Client: A methionine sits on a strand in the site on my target, a PqqD family protein from Mycoplasmatota.

The target sequence is: MRIKEGYILKDVANQYVVVPIGNEAINFNGMLRLNKTAKLLFEALLEEQEIEDLILLLKENYDISEEDALRDVKDFLTVLESKNILL

My starting nanobody is: EVQLQASGGGFVQPGGSLRLSCAASGATFSPDAMGWFRQAPGKEREFVSAIRLGGGITHYYADSVKGRFTISRDNSKNTVYLQMNSLRAEDTATYYCAWVFRLSRGVELDYWGQGTQVTVSS

Here is the predicted structure of the unmutated complex.
Amino acid sequence: MRIKEGYILKDVANQYVVVPIGNEAINFNGMLRLNKTAKLLFEALLEEQEIEDLILLLKENYDISEEDALRDVKDFLTVLESKNILL
Amino acid sequence: EVQLQASGGGFVQPGGSLRLSCAASGATFSPDAMGWFRQAPGKEREFVSAIRLGGGITHYYADSVKGRFTISRDNSKNTVYLQMNSLRAEDTATYYCAWVFRLSRGVELDYWGQGTQVTVSS
Repeated sequence: MRIKEGYILKDVANQYVVVPIGNEAINFNGMLRLNKTAKLLFEALLEEQEIEDLILLLKENYDISEEDALRDVKDFLTVLESKNILL
Repeated sequence: EVQLQASGGGFVQPGGSLRLSCAASGATFSPDAMGWFRQAPGKEREFVSAIRLGGGITHYYADSVKGRFTISRDNSKNTVYLQMNSLRAEDTATYYCAWVFRLSRGVELDYWGQGTQVTVSS
């Protein structure tokens, strides 16, 4: 799974912002604001990832259980899928 | 699909007042916050004011507008207002309203509507 082309991640005033550009701006009338954890997952998904890769990424960067990491990853992927941002 | 329409802009002299309003249509879910941004020619869009609705109502203002602008909403939660007093030339901008939705922990979505022009000039 991977982020579609046409989404830009920016660091603006200590917030991480995802903005659609080009054709994707037609399908998305706004922007996402991400915390550090969500930004980490979004950046990884700029390249092809499996769910297990994202779980490992969270466990490497935070002191959390695999169960909590799985929940956070699934919640984030559900958001991206619901907004048609994933390939 | 939510459609946001900002209105109430206009031409005003320095020191004057305007009241902006923003009505939403097509909403199928409640926002977590409603607010205002502005964009002057040649500048990036900047935050002006917001109301956050979780755990009690909290009002936020950019430092540049504190004490001059007041954000409010009607009881239906479908309309947000921005009372702008003591207007200055630097307040000249297109003003956009926004609804903010929390999609998941750590992810929020901002919708924007069409803007309304505010011009402050002597």

Consultant: That is the target's M31, numbering each chain sequentially rather than by an antibody scheme. Every structure and outcome here is computed, and none is measured. The starting nanobody has no reliable modelled pose.

Client: The first round is D110I, in the binder's CDR3 loop. What happens?

Consultant: It is predicted to improve binding greatly. A defined complex emerges, with I110 lying against the target's M31 and their backbones hydrogen bonded. A greasy side chain probably suits methionine better than a charged one does. This becomes the running best.

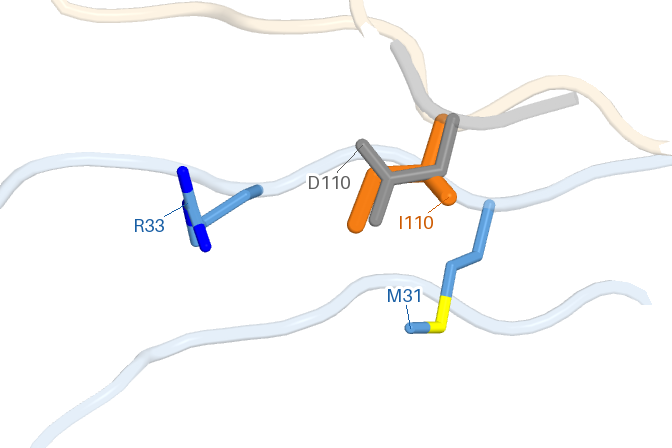
D110I beside target M31 and R33, with the old side chain gray, the new one orange and target residues blue. Here and below, any dashes link polar atoms that lie close in one sampled model; the description keeps to bonds found in a majority of the models.

Client: What about E108I, in the same loop?

Consultant: Predicted binding hardly moves. The salt bridge to the target's R33 goes, but the backbone hydrogen bond and packing with R33 stay, and binder V107 gains contacts. The bridge looks dispensable, though we keep E108.

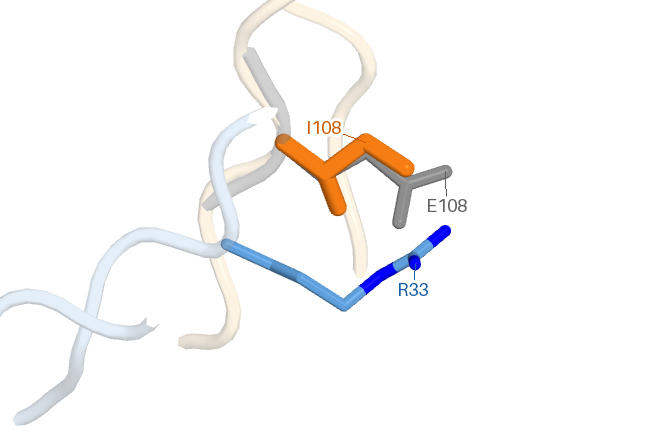
E108I beside target R33.

Client: And I110P?

Consultant: That is predicted to impair binding severely. No dependable pose remains. Proline lacks a backbone NH, so it likely disrupts the pairing I110 makes with the target's M31. I110 stays.

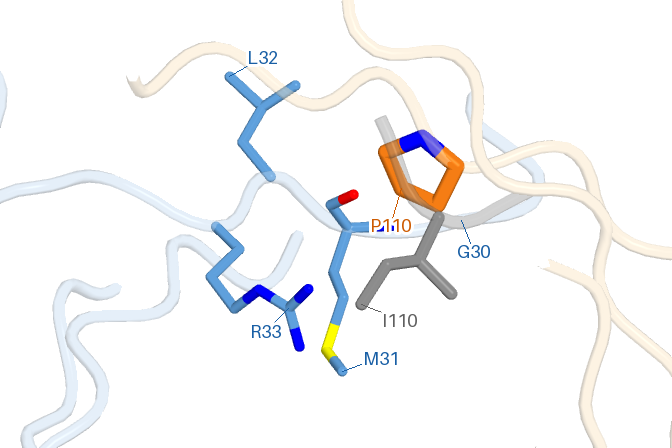
I110P laid onto the earlier pose, with target G30, M31, L32 and R33.

Client: How does S104D fare, earlier in CDR3?

Consultant: The swap is expected to impair binding sharply. Serine only grazes the target's helical D75 and V79. Aspartate puts a negative charge near D75, and binder L103 loses its contact with target K83. Repulsion may contribute, and we keep serine.

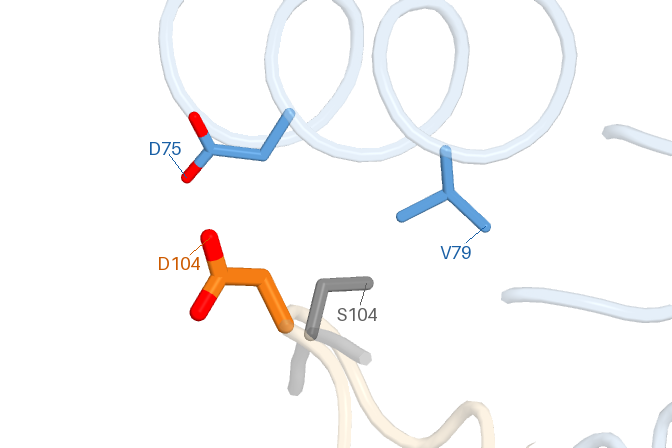
S104D near target D75 and V79.

Client: What does G106Q do in that loop?

Consultant: It leaves predicted binding about level. Glutamine keeps glycine's backbone hydrogen bond to the target's N35, rests against that residue and hydrogen bonds to the backbones of D72 and F76. There is apparently room here, but the swap is not carried forward.

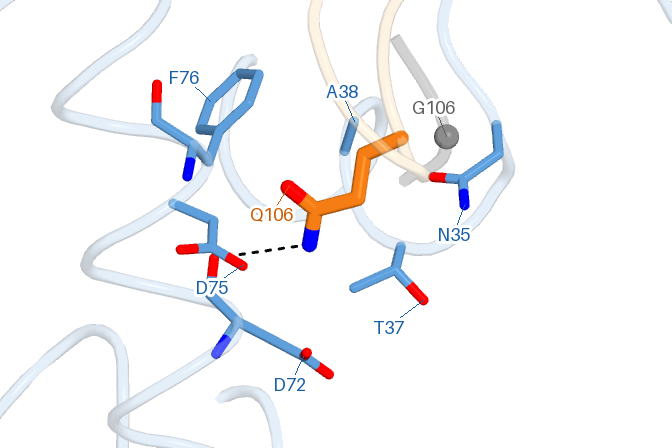
G106Q among target N35, T37, A38, D72, D75 and F76.

Client: And Y111D, at the end of CDR3?

Consultant: The models predict it to impair binding heavily. Tyrosine leans on the target's loop residue N29, which aspartate scarcely reaches. Binder W112 gains a hydrogen bond to N29, but L103 slips off target K83. The ring seems to provide useful support, and it stays.

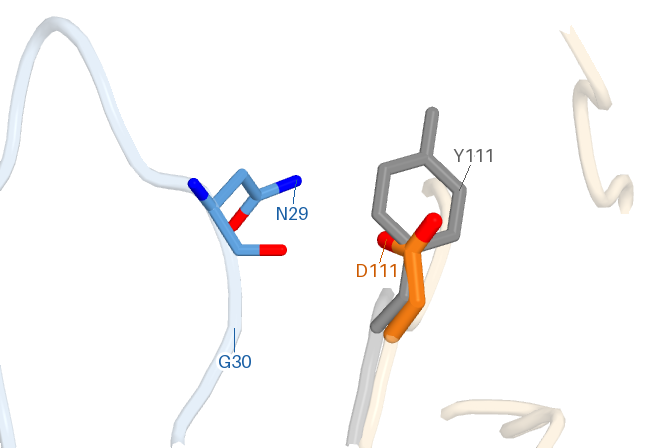
Y111D near target N29 and G30.

Client: Suppose we combine E108A/Y111N.

Consultant: Together they are predicted to impair binding. Alanine keeps the backbone bond and packing with the target's R33 but loses the salt bridge, while asparagine only brushes N29 and G30. Earlier rounds point to the missing tyrosine, though neither swap is tested alone. Both are dropped.

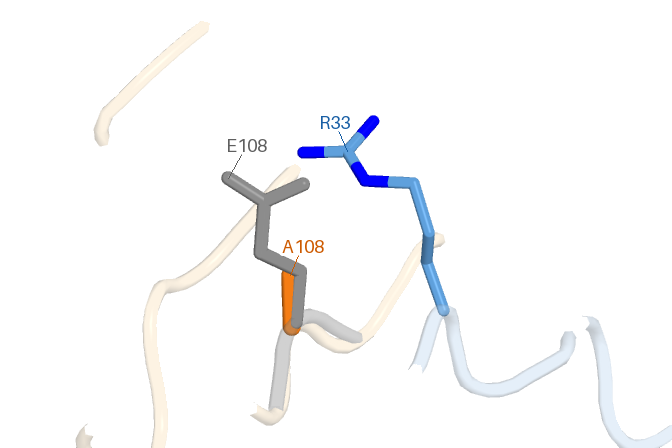
E108A, one swap of the pair, beside target R33.

Client: How about G106D/L109F, both in CDR3?

Consultant: This pair is predicted to improve binding. D106 keeps the backbone bond to the target's N35, adds another hydrogen bond to it and nestles against N35, T37 and A38, despite the nearby negative D72. Leucine at 109 touches target F28 and L32, whereas phenylalanine also reaches G30, M31 and K83, plausibly filling the space better. The credit cannot be divided, and both join the running best.

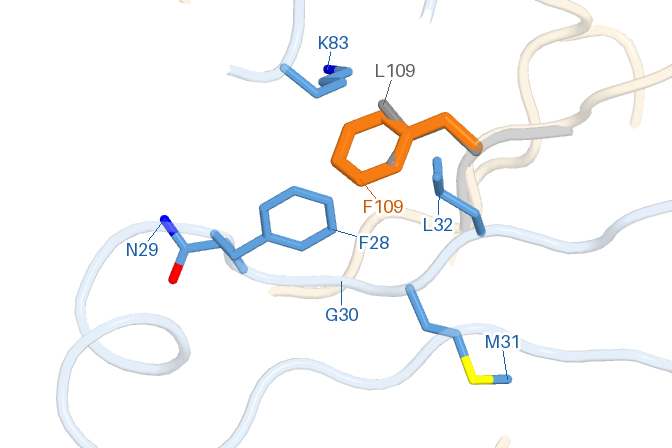
L109F, one swap of the pair, among target F28, N29, G30, M31, L32 and K83.

Client: From there, what does E108V do?

Consultant: Binding is predicted to stay much the same. Valine holds the backbone bond to the target's R33 without the salt bridge, and binder R52, in CDR2, no longer sits near that like charge. The backbone again seems to matter more than the side chain. E108 remains.

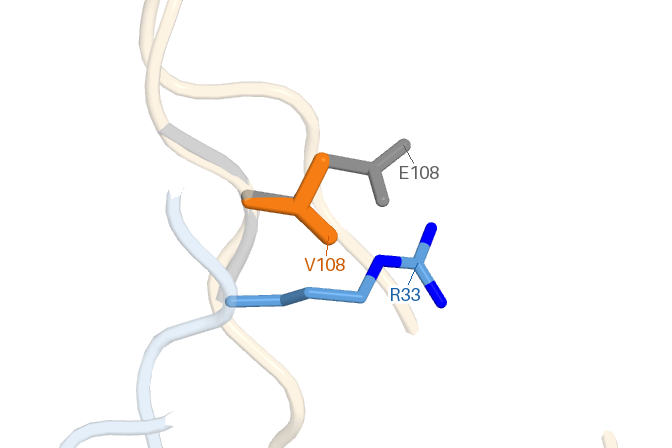
E108V beside target R33.

Client: And S104R?

Consultant: It is predicted to impair binding. Arginine presses against the target's D75 and V79, where serine just skims V79, and binder D106 loses contact with target T37. Since both charges fare worse than serine, added bulk may be unsettling the loop. Serine stays.

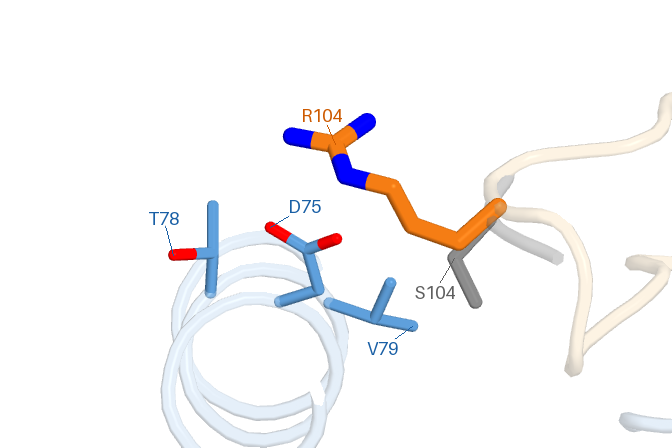
S104R near target D75, T78 and V79.

Client: What about V107E, in the middle of CDR3?

Consultant: Expect it to impair binding drastically. Valine sits among the target's L32, L34, F76 and V79, between strand and helix, and with glutamate the model finds no trustworthy pose. Burying a charge in that hydrophobic pocket is probably too costly, so V107 is kept.

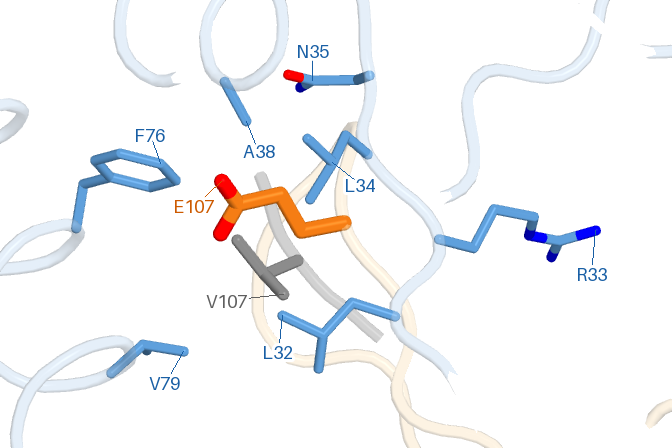
V107E laid onto the earlier pose, with target L32, R33, L34, N35, A38, F76 and V79.

Client: Take S104V/F109Q next.

Consultant: The combination is predicted to impair binding substantially. V104 settles against the target's D75 and V79. Q109 hydrogen bonds to K83 and the N29 backbone, but of the ring's packing partners it keeps only L32. Binder V107 also loses target V79, and W112 lets go of N29. Either swap could be responsible, and neither is kept.

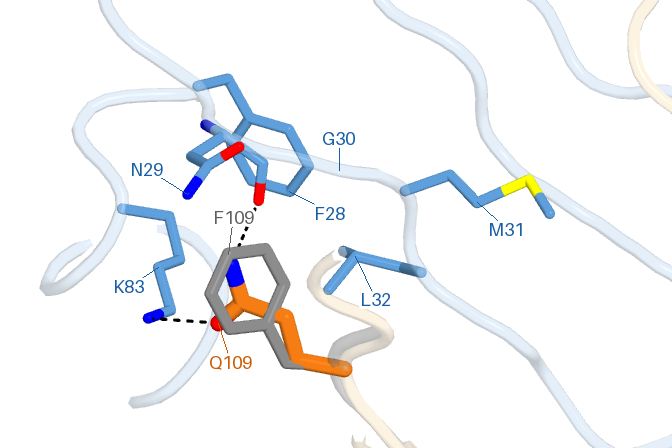
F109Q, one swap of the pair, among target F28, N29, G30, M31, L32 and K83.

Client: What happens with D106E?

Consultant: No real change in binding is predicted. Glutamate keeps the backbone bond to the target's N35 and trades the extra N35 bond and the T37 and A38 contacts for packing on D72 and a bond to the F76 backbone. It also lies near the negative D75 as well as D72. The position seems tolerant, and D106 stays.

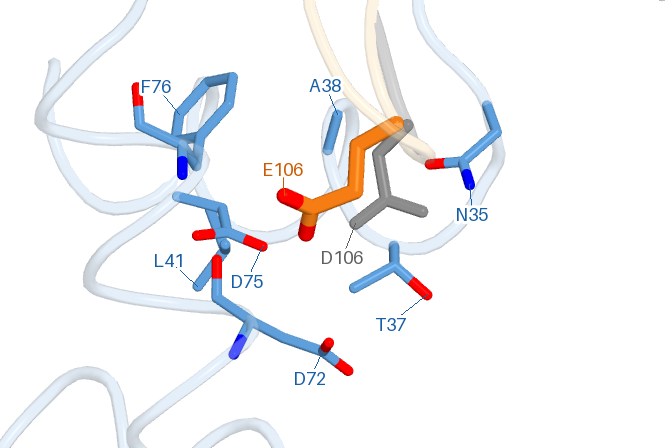
D106E among target N35, T37, A38, L41, D72, D75 and F76.

Client: And E108P?

Consultant: Proline here is predicted to impair binding profoundly. The complex no longer takes a reliable pose. Isoleucine and valine also give up the salt bridge and are tolerated, so the likely cause is disrupted backbone pairing with the target's R33. We keep E108.

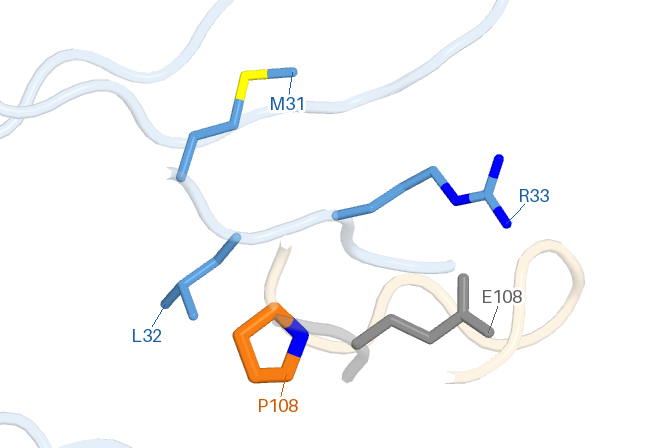
E108P laid onto the earlier pose, with target M31, L32 and R33.

Client: How does R105K do, also in CDR3?

Consultant: The binding prediction is essentially unchanged. Arginine lies near the target's positive R71, while lysine forms a salt bridge with D72. That looks more favorable, so the contacts don't explain the tie. R105 remains.

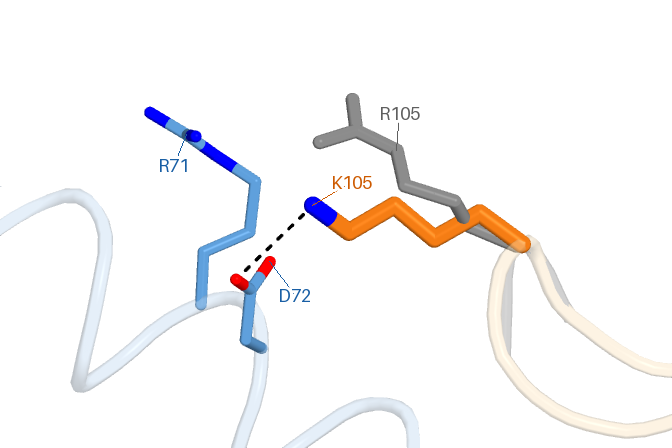
R105K near target R71 and D72.

Client: What about S104W/Y111S?

Consultant: These swaps are predicted to impair binding by a wide margin. Tryptophan spreads over the target's D72, D75, F76 and V79 and hydrogen bonds to D75, but binder D106 loses target T37. S111 makes only glancing contact with N29 and G30, in place of tyrosine's packing on N29. Both positions resist change in earlier rounds, so both may contribute. We keep neither.

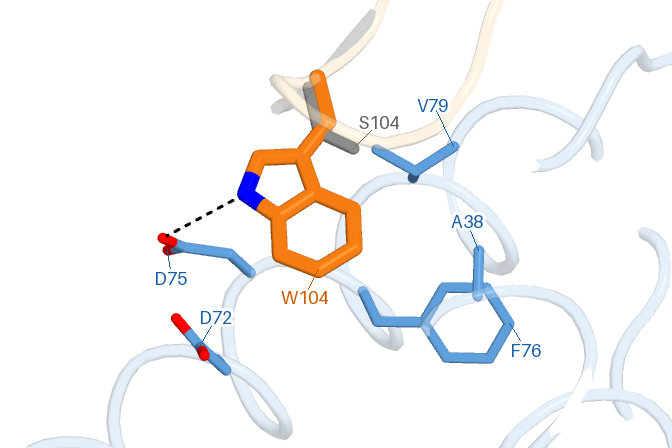
S104W, one swap of the pair, among target A38, D72, D75, F76 and V79.

Client: And F101W, near the start of CDR3?

Consultant: It is predicted to improve binding. Neither ring makes lasting contact with the target, so the interface contacts offer no explanation. Tryptophan might steady the loop's shape, but that is a guess. It joins the running best.

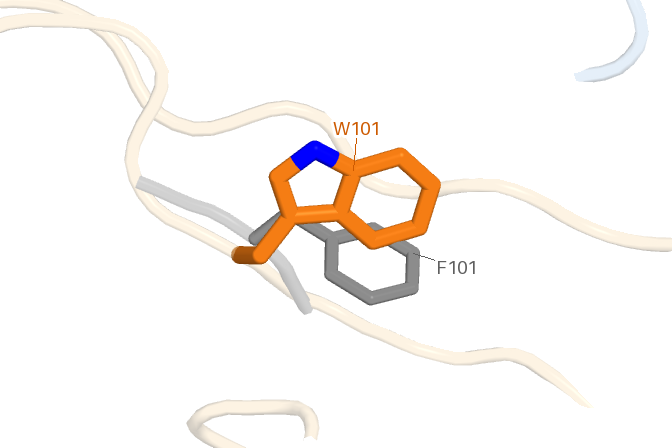
F101W, with no target residue close enough to be drawn.

Client: Which design comes out best overall?

Consultant: The one carrying F101W/G106D/L109F/D110I, which has a confident modelled interface and is predicted to bind far better than the start.

Its sequence is: EVQLQASGGGFVQPGGSLRLSCAASGATFSPDAMGWFRQAPGKEREFVSAIRLGGGITHYYADSVKGRFTISRDNSKNTVYLQMNSLRAEDTATYYCAWVWRLSRDVEFIYWGQGTQVTVSS

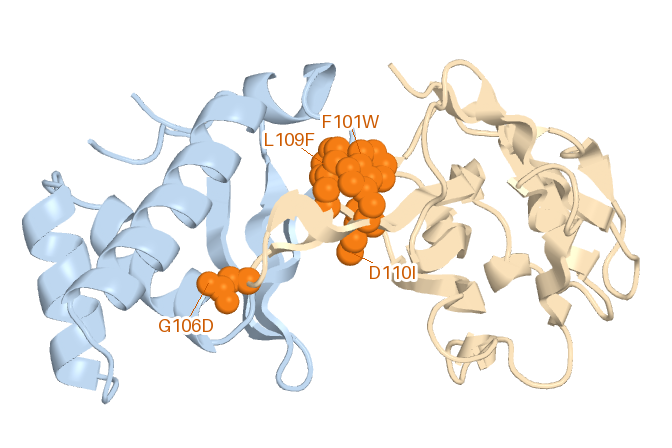
The final complex, with the target pale blue, the binder pale orange and side chains that differ from the start as orange spheres.

Client: So what does this target want from a binder?

Consultant: The predictions favor a CDR3 that runs along the target's strand, with binder positions 106, 108, 110 and 112 pairing backbone to backbone with N35, R33, M31 and N29. Framework residues add to this in the final model, with F37 against target M31 and E44 bridging to target K10.

For side chains, they favor valine at 107 in the hydrophobic pocket, isoleucine at 110 over the target's M31 and tyrosine at 111 against N29. Phenylalanine at 109, favored together with D106, covers the patch around target F28 and L32. Serine fares best at 104 and tryptophan beats phenylalanine at 101, while 105, 106 and 108 allow some variety.

They argue against proline at 108 or 110, a buried charge at 107, aspartate at 110, larger or charged residues at 104 and small polar ones at 111. Extra contacts alone do not ensure better predicted binding.